The target is a DUF523 domain-containing protein from Bacillota, and the sequence used here may cover just one domain of it. The site is a helical surface where hydrophobic side chains lie among lysines and glutamates. The binder is a 63-residue minibinder that presents an N-terminal loop and two helices to this surface.

Target sequence: MRSKKIILTSHCILNQNSVVESLARAKGAFGFVKDLVESGVGIIQLPCPEFRFLGITRKPMEKADYDNPEYRKLCQKLFMPVLEDLLVYIENGYEFCGIIGINQSPTCSISGNRGVFMEEIFKLLSSKGIEPKYFEVPEDYNDEKDSAKLFDKIKNTLGL

Starting binder sequence: QRRFYYYSDDPDFLSAFVDYFFDFMREVRAENPGQSNAYFSRVAFDSFDEAYDDFYDEYYANQ

Predicted structure:
Amino acid sequence: MRSKKIILTSHCILNQNSVVESLARAKGAFGFVKDLVESGVGIIQLPCPEFRFLGITRKPMEKADYDNPEYRKLCQKLFMPVLEDLLVYIENGYEFCGIIGINQSPTCSISGNRGVFMEEIFKLLSSKGIEPKYFEVPEDYNDEKDSAKLFDKIKNTLGL
Amino acid sequence: QRRFYYYSDDPDFLSAFVDYFFDFMREVRAENPGQSNAYFSRVAFDSFDEAYDDFYDEYYANQ
Repeated sequence: MRSKKIILTSHCILNQNSVVESLARAKGAFGFVKDLVESGVGIIQLPCPEFRFLGITRKPMEKADYDNPEYRKLCQKLFMPVLEDLLVYIENGYEFCGIIGINQSPTCSISGNRGVFMEEIFKLLSSKGIEPKYFEVPEDYNDEKDSAKLFDKIKNTLGL
Repeated sequence: QRRFYYYSDDPDFLSAFVDYFFDFMREVRAENPGQSNAYFSRVAFDSFDEAYDDFYDEYYANQ
């Protein structure tokens, strides 16, 4: 029986091979992704606008380096198909549990100085009356030590 | 190019554009009933920039 629960995740949560090499924190997916899969929630992986915009050899940058009309339109463009699908799920009684982002990311942070992609995502969701719950992987998250503890927090915050 | 310089942070613009773009995609789906979801995803991606700039010009034409 299907859970009818959906979450969105930043691209790199399932794919640390997409991040700036010096910032990678795991071999592939973060360890807690195994627990997400076992929980039965449907996982929609967001595209990575940084990867699409600058490629695999990009250097670490700050929000100001991404805060321009071209990047913002790319972010909207990348999210539109996700929004379209999400609305179909919601119209069919599925629960949109929320979004998992990356604290302090210039693109994918949600709290504080919100990343550019998340700013555009939240604007697009708001245009359809959707105000999602969210959780963020901490800046100091250590995948070898913190994976199980982080999953417990994700589960409680997003109602998984 | 001009489309890269036009960006609106007006919530009313964004809401109206989303409706416009989804109406456009609804018509594309109606005109192409045998096509895959991958086809429609590609159409949406390829059409976004032109649709945005066309809508931007129309939305602000009365300023």

All structures here are computed, and every change in binding is a prediction, never a measurement. Each design is made from the best one so far, called the parent, and compared with it.

At the start, the binder's loop lies against the target's Pro69, Glu70 and Lys73. The binder's first helix runs across target Met80, Leu83 and Leu124, and its second faces target Lys73, Gln76 and Lys77.

The first design has tyrosine in place of Phe48, in the binder's second helix. Predicted affinity stays about the same, and the parent is kept. Both rings rest on the target's Gln76, Lys77 and Met80. The new hydroxyl allows a hydrogen bond to Gln76, and binder Ser15 settles against target Ser127. An exposed hydrogen bond competes with water, which may be why it brings no clear gain.

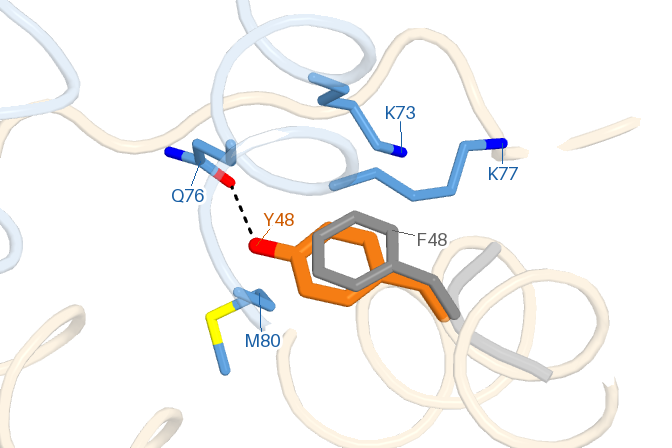
Tyrosine in place of binder Phe48 beside target Gln76, Lys77 and Met80, with the old side chain gray, the new one orange and the target's residues blue. Each close-up shows one of several predicted models, with close polar atoms joined by dashes; the text counts only contacts that most of the models share.

The second design puts glutamine in place of Arg3, tyrosine in place of Phe4, leucine in place of Phe21 and isoleucine in place of Phe48. Predicted affinity decreases, so none is kept. Binder position 3 has no stable contact either way, while Tyr4 gives up the target's Glu70 and only grazes Lys73. In the helices, Leu21 still meets target Met80, but Ile48 no longer reaches Gln76. The binder shifts, gaining a salt bridge to target Lys123 while its loop loses Pro69, Arg72 and a backbone hydrogen bond to Lys73. Shrinking two rings around Met80 may contribute, though the edits cannot be separated.

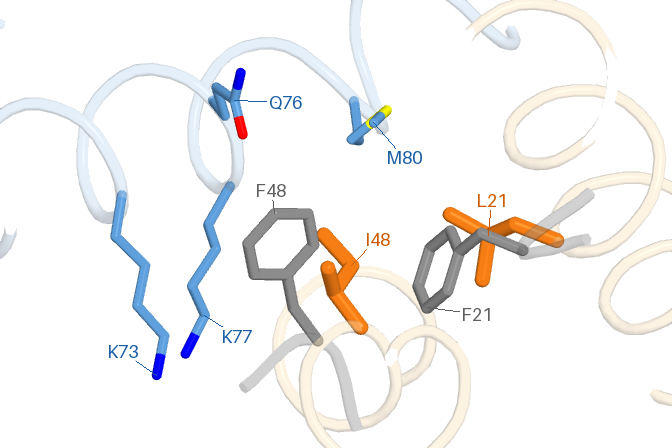
Isoleucine in place of binder Phe48 and leucine in place of Phe21, with target Gln76, Lys77 and Met80.

With leucine in place of Phe22, phenylalanine in place of Arg29 and serine in place of Tyr52, predicted affinity decreases and the parent stands. In the binder's first helix, Phe22 covers the target's Met80, Leu83 and Glu84, whereas Leu22 touches only Glu84 and Lys128. Binder Phe29 lies against Glu84 but cannot replace the arginine's salt bridge. On the second helix, Ser52 hardly reaches target Lys73, which the tyrosine rests on. New contacts elsewhere along that helix apparently do not make up for these losses.

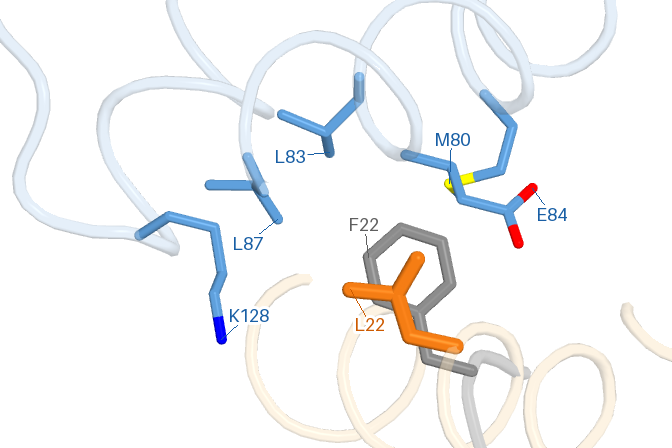
Leucine in place of binder Phe22, with target Met80, Leu83, Glu84 and Lys128.

Next come asparagine in place of Ser15, valine in place of Phe21 and valine in place of Phe48. The decrease in predicted affinity is large, and the edits are dropped. No reliable binding pose emerges, so only the old contacts can be read. Binder Ser15 just brushes target Ser127, while both phenylalanines press on target Met80. Valine is much shorter and less suited to a helix, so the pair may leave that methionine poorly covered.

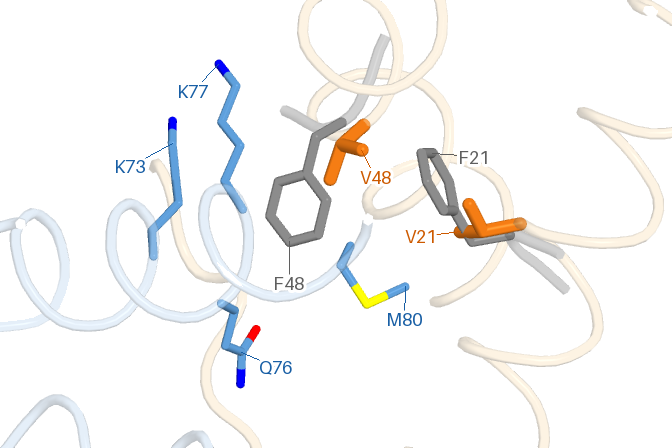
Valines in place of binder Phe48 and Phe21, with target Gln76, Lys77 and Met80.

The fifth design carries asparagine in place of Phe4, glutamine in place of Tyr7, arginine in place of Ser15 and glutamine in place of Phe22. Predicted affinity decreases sharply, and the parent remains. The binder cannot be placed with confidence. In the parent's loop, Phe4 lies on target Glu70, and Tyr7 lies on Pro69, Arg72 and Glu120, hydrogen bonding to Glu120 and Lys123. Turning these rings and Phe22 into polar amides plausibly removes too much nonpolar surface, and Arg15 adds positive charge in a region with target lysines.

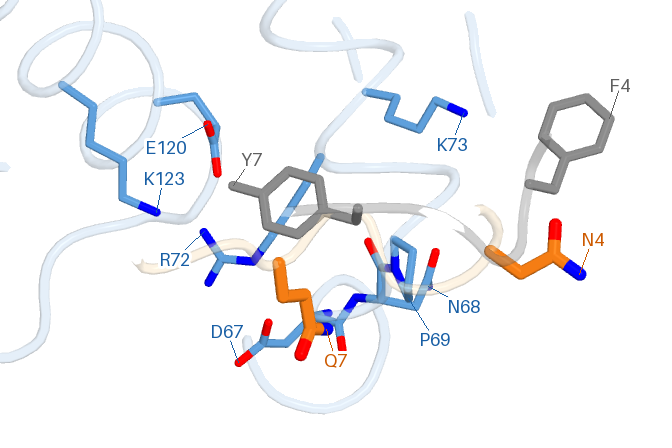
Glutamine in place of binder Tyr7 and asparagine in place of Phe4, overlaid on the parent's pose near target Pro69, Arg72, Glu120 and Lys123.

The sixth design has tryptophan in place of Tyr7. Predicted affinity increases, and this becomes the parent. The tryptophan keeps the loop's contacts with the target's Pro69, Arg72 and Glu120 and extends them to Lys73 and Gln76. Both of the tyrosine's hydrogen bonds disappear. Since the edit stands alone, it suggests that nonpolar packing at this spot can outweigh those bonds.

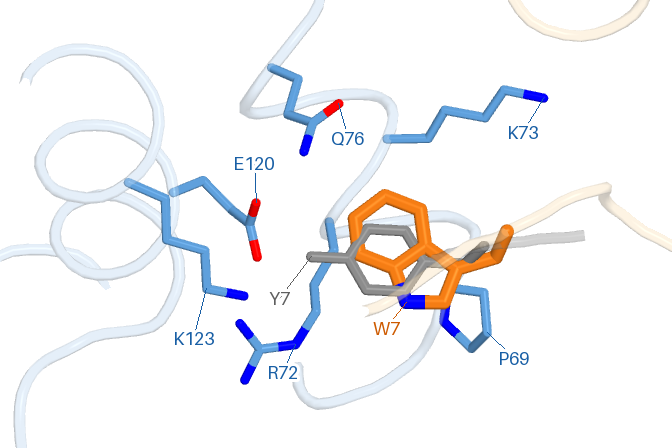
Tryptophan in place of binder Tyr7, with target Pro69, Arg72, Lys73, Gln76 and Glu120.

Glutamate in place of Asp19, glutamine in place of Phe22, leucine in place of Arg29 and lysine in place of Phe48 make up the seventh design. Predicted affinity decreases greatly, and the set is discarded. There is no dependable pose to inspect. In the parent, binder Asp19 pairs with target Lys128 and binder Arg29 with target Glu84, while Phe22 now also reaches target Leu87. Glutamate preserves the first charge, but leucine removes the second. Both rings over target Met80 also give way to polar side chains, a likely cost on a hydrophobic patch.

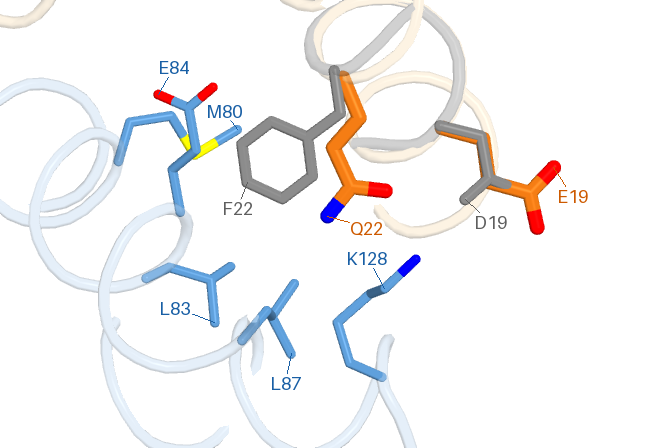
Glutamine in place of binder Phe22 and glutamate in place of Asp19, set on the parent's pose with target Met80, Leu83, Leu87 and Lys128.

The eighth design puts arginine in place of Asn37, in the binder's second helix. Predicted affinity decreases by a wide margin, so the asparagine stays. Asn37 has no lasting contact with the target, whereas the arginine forms a salt bridge to target Asp85. The contacts do not explain the loss, and an added charge pair is evidently no guarantee of a better prediction.

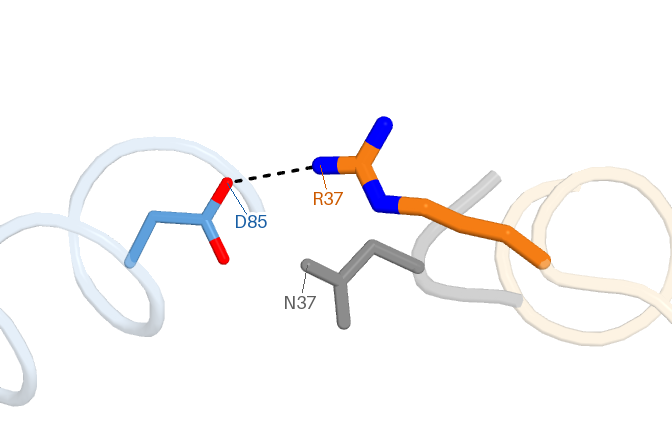
Arginine in place of binder Asn37, with target Asp85.

The ninth design combines lysine in place of Tyr6, leucine in place of Trp7, isoleucine in place of Val18 and tyrosine in place of Phe40. Predicted affinity increases, and all four edits pass into the new parent. Binder Lys6 retains the hydrogen bond to target Lys73, which uses the binder's backbone. Leu7 covers less than the tryptophan, keeping only target Pro69 and Lys73. In the first helix, Val18 only skims the target in the outgoing parent, while Ile18 sits against Leu83, Leu124 and Lys128. Tyr40, like the phenylalanine, has no consistent contact.

Elsewhere, binder Tyr5, Asp9 and Ser15 gain contacts with target Pro69, Lys123 and Ser127 respectively, and binder Leu14 loses target Leu124. Isoleucine's extra carbon between two target leucines is a plausible source of the gain, but no design isolates it.

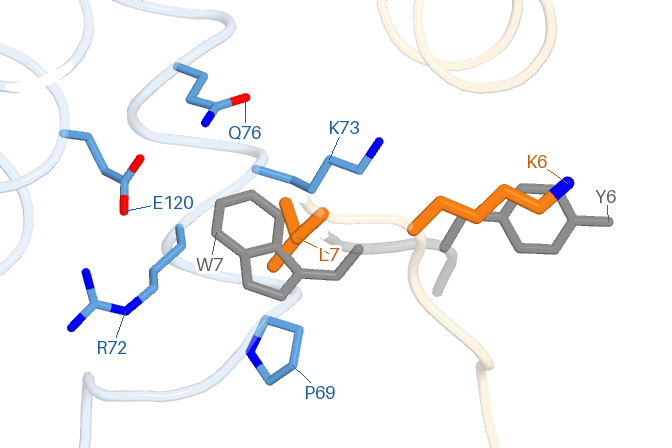
Leucine in place of binder Trp7 and lysine in place of Tyr6, with target Pro69, Arg72, Lys73, Gln76 and Glu120.

With serine in place of Lys6, tyrosine in place of Phe22, leucine in place of Phe48 and phenylalanine in place of Asp53, predicted affinity decreases steeply. The parent is retained. No trustworthy pose is found, which leaves the cause open. Serine could still offer the loop's backbone hydrogen bond, but Phe53 cannot form the aspartate's salt bridge to target Lys73. Tyr22 would bring a hydroxyl toward the target's Leu83 and Leu87, and Leu48 removes a ring from target Met80.

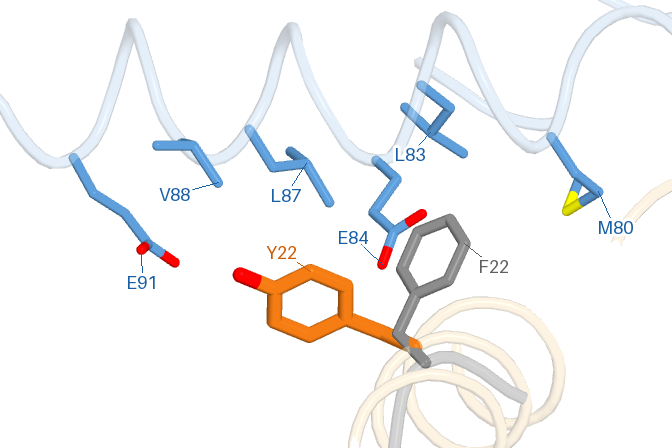
Tyrosine in place of binder Phe22, superimposed on the parent's pose with target Met80, Leu83, Glu84 and Leu87.

The eleventh design has leucine in place of Ser15, methionine in place of Phe45 and tryptophan in place of Asp49. There is a large decrease in predicted affinity, and nothing carries forward. The binder's position is again uncertain. In the parent, Ser15 sits against target Ser127, Phe45 spans target Leu74, Lys77 and Leu78, and Asp49 pairs with Lys77. That lysine thus has a ring along its carbon chain and an acid at its tip. The edits remove both, and leucine may also crowd Ser127.

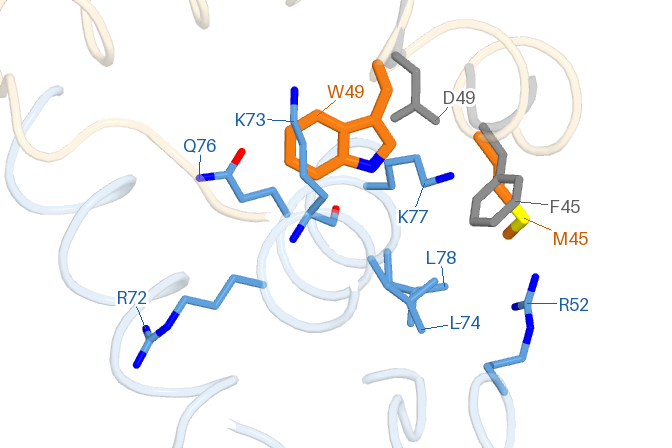
Methionine in place of binder Phe45 and tryptophan in place of Asp49, laid on the parent's pose with target Leu74, Lys77 and Leu78.

Lysine in place of Gln35 leaves predicted affinity essentially unchanged, and the parent stays. This position lies in the loop between the binder's helices. Neither side chain makes a sustained contact with the target, consistent with the added charge mattering little.

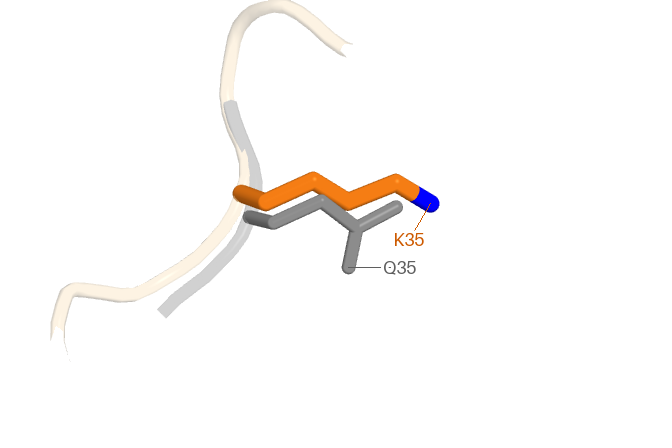
Lysine in place of binder Gln35, with no target residue near enough to be drawn.

The thirteenth design puts tyrosine in place of Leu14, lysine in place of Asp19 and lysine in place of Phe48. Predicted affinity decreases heavily, and the edits are set aside. No convincing pose results. In the parent, Leu14 leans on target Lys123, where a tyrosine would need more room. Binder Lys19 reverses the charge facing target Lys128, and binder Lys48 replaces a ring beside target Lys77 and Met80. Repulsion at both places is a reasonable inference.

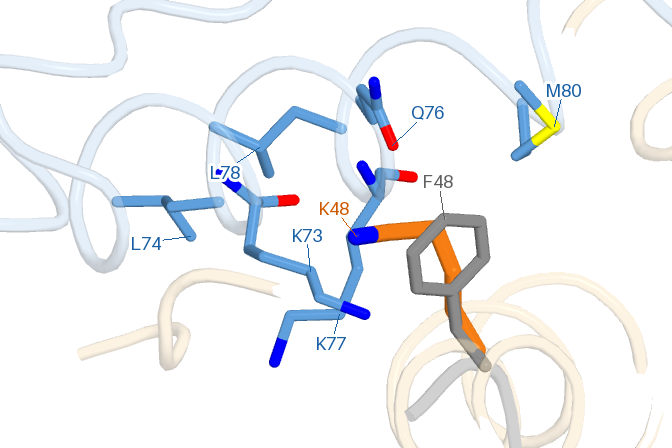
Lysine in place of binder Phe48, overlaid on the parent's pose with target Gln76, Lys77 and Met80.

Next are asparagine in place of Leu14, proline in place of Asp19 and isoleucine in place of Phe45. Predicted affinity decreases drastically, so the parent holds. With no well-defined pose, any explanation is tentative. Proline removes the acid that pairs with target Lys128 and may distort the binder's first helix. Asparagine offers less nonpolar surface to target Lys123, and isoleucine may fall short of target Leu74 and Leu78.

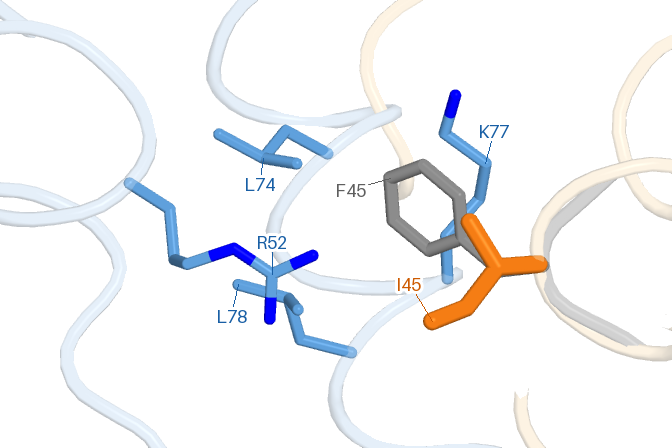
Isoleucine in place of binder Phe45, set on the parent's pose with target Leu74, Lys77 and Leu78.

The fifteenth design has leucine in place of Tyr5, aspartate in place of Ser41 and serine in place of Ala44. Predicted affinity increases, making it the new parent. In the loop, Leu5 keeps the tyrosine's contacts with target Pro69 and Glu70 and lets go of Lys73. On the second helix, Asp41 rests against target Pro81, which the serine only brushes, and Ser44 makes light new contact with Met80 and Pro81. A closer fit around Pro81 may help, but these modest changes do not single out one edit.

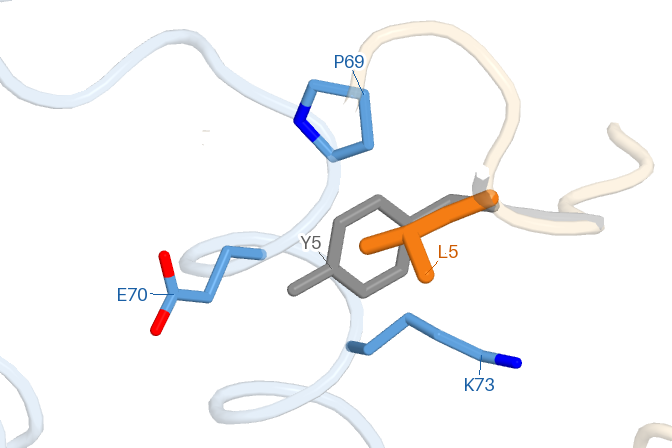
Leucine in place of binder Tyr5, with target Pro69, Glu70 and Lys73.

With tyrosine in place of Phe45, predicted affinity shows no clear change, and the phenylalanine is kept. Either ring spans the target's Leu74, Lys77 and Leu78. The hydroxyl finds no partner, so the shared ring appears to provide the contact.

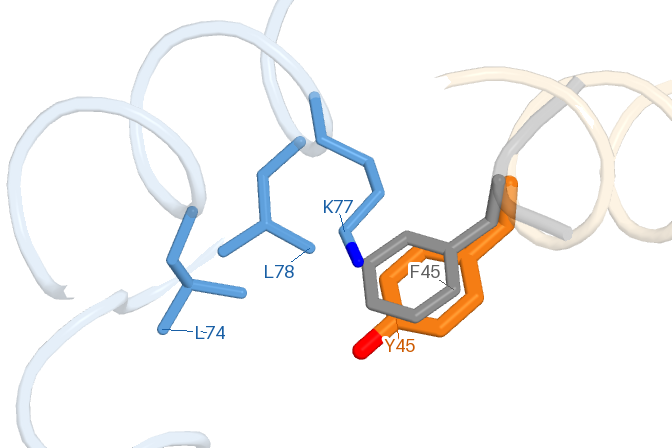
Tyrosine in place of binder Phe45, with target Leu74, Lys77 and Leu78.

The fifteenth design is the best overall, with a confidently modelled interface and a predicted affinity far above that of the start. Its retained edits are Leu5, Lys6, Leu7, Ile18, Tyr40, Asp41 and Ser44.

Final binder sequence: QRRFLKLSDDPDFLSAFIDYFFDFMREVRAENPGQSNAYYDRVSFDSFDEAYDDFYDEYYANQ

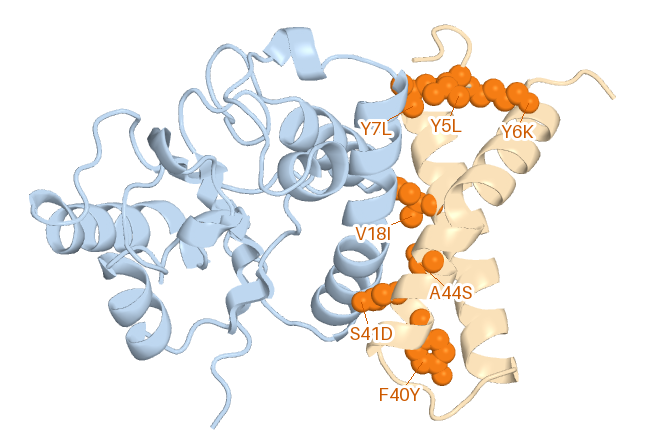
The whole final complex, with the target pale blue, the binder pale orange and the side chains that differ from the start as orange spheres.

The predictions favor a hydrophobic core over the target's Met80, Leu83 and Leu87, formed by binder Phe21, Phe22 and Phe48 and extended toward target Leu124 by Ile18. Binder Phe45 covers target Leu74 and Leu78. Tyrosine is tolerated at binder positions 45 and 48 without clear benefit. In the loop, the favored design has leucines at 5 and 7 on target Pro69 and a backbone hydrogen bond from position 6 to target Lys73. At position 7, tryptophan also does better than tyrosine, whose hydrogen bonds appear dispensable.

Around the core, the predictions favor complementary charges. Binder Asp9 pairs with target Lys123, despite sitting near the like-charged Glu120. Binder Asp19, Asp49 and Asp53 pair with target Lys128, Lys77 and Lys73, and binder Arg29 with target Glu84. Small residues at binder positions 15 and 41 fit against target Ser127 and Pro81.

The predictions disfavor designs that trade the core rings for non-aromatic side chains, alter Phe22, enlarge Ser15 or break the charge pairs. Those edits all come in groups, so their individual costs are uncertain. Arginine at binder position 37 is the one edit shown by itself to cause a large decrease in predicted affinity.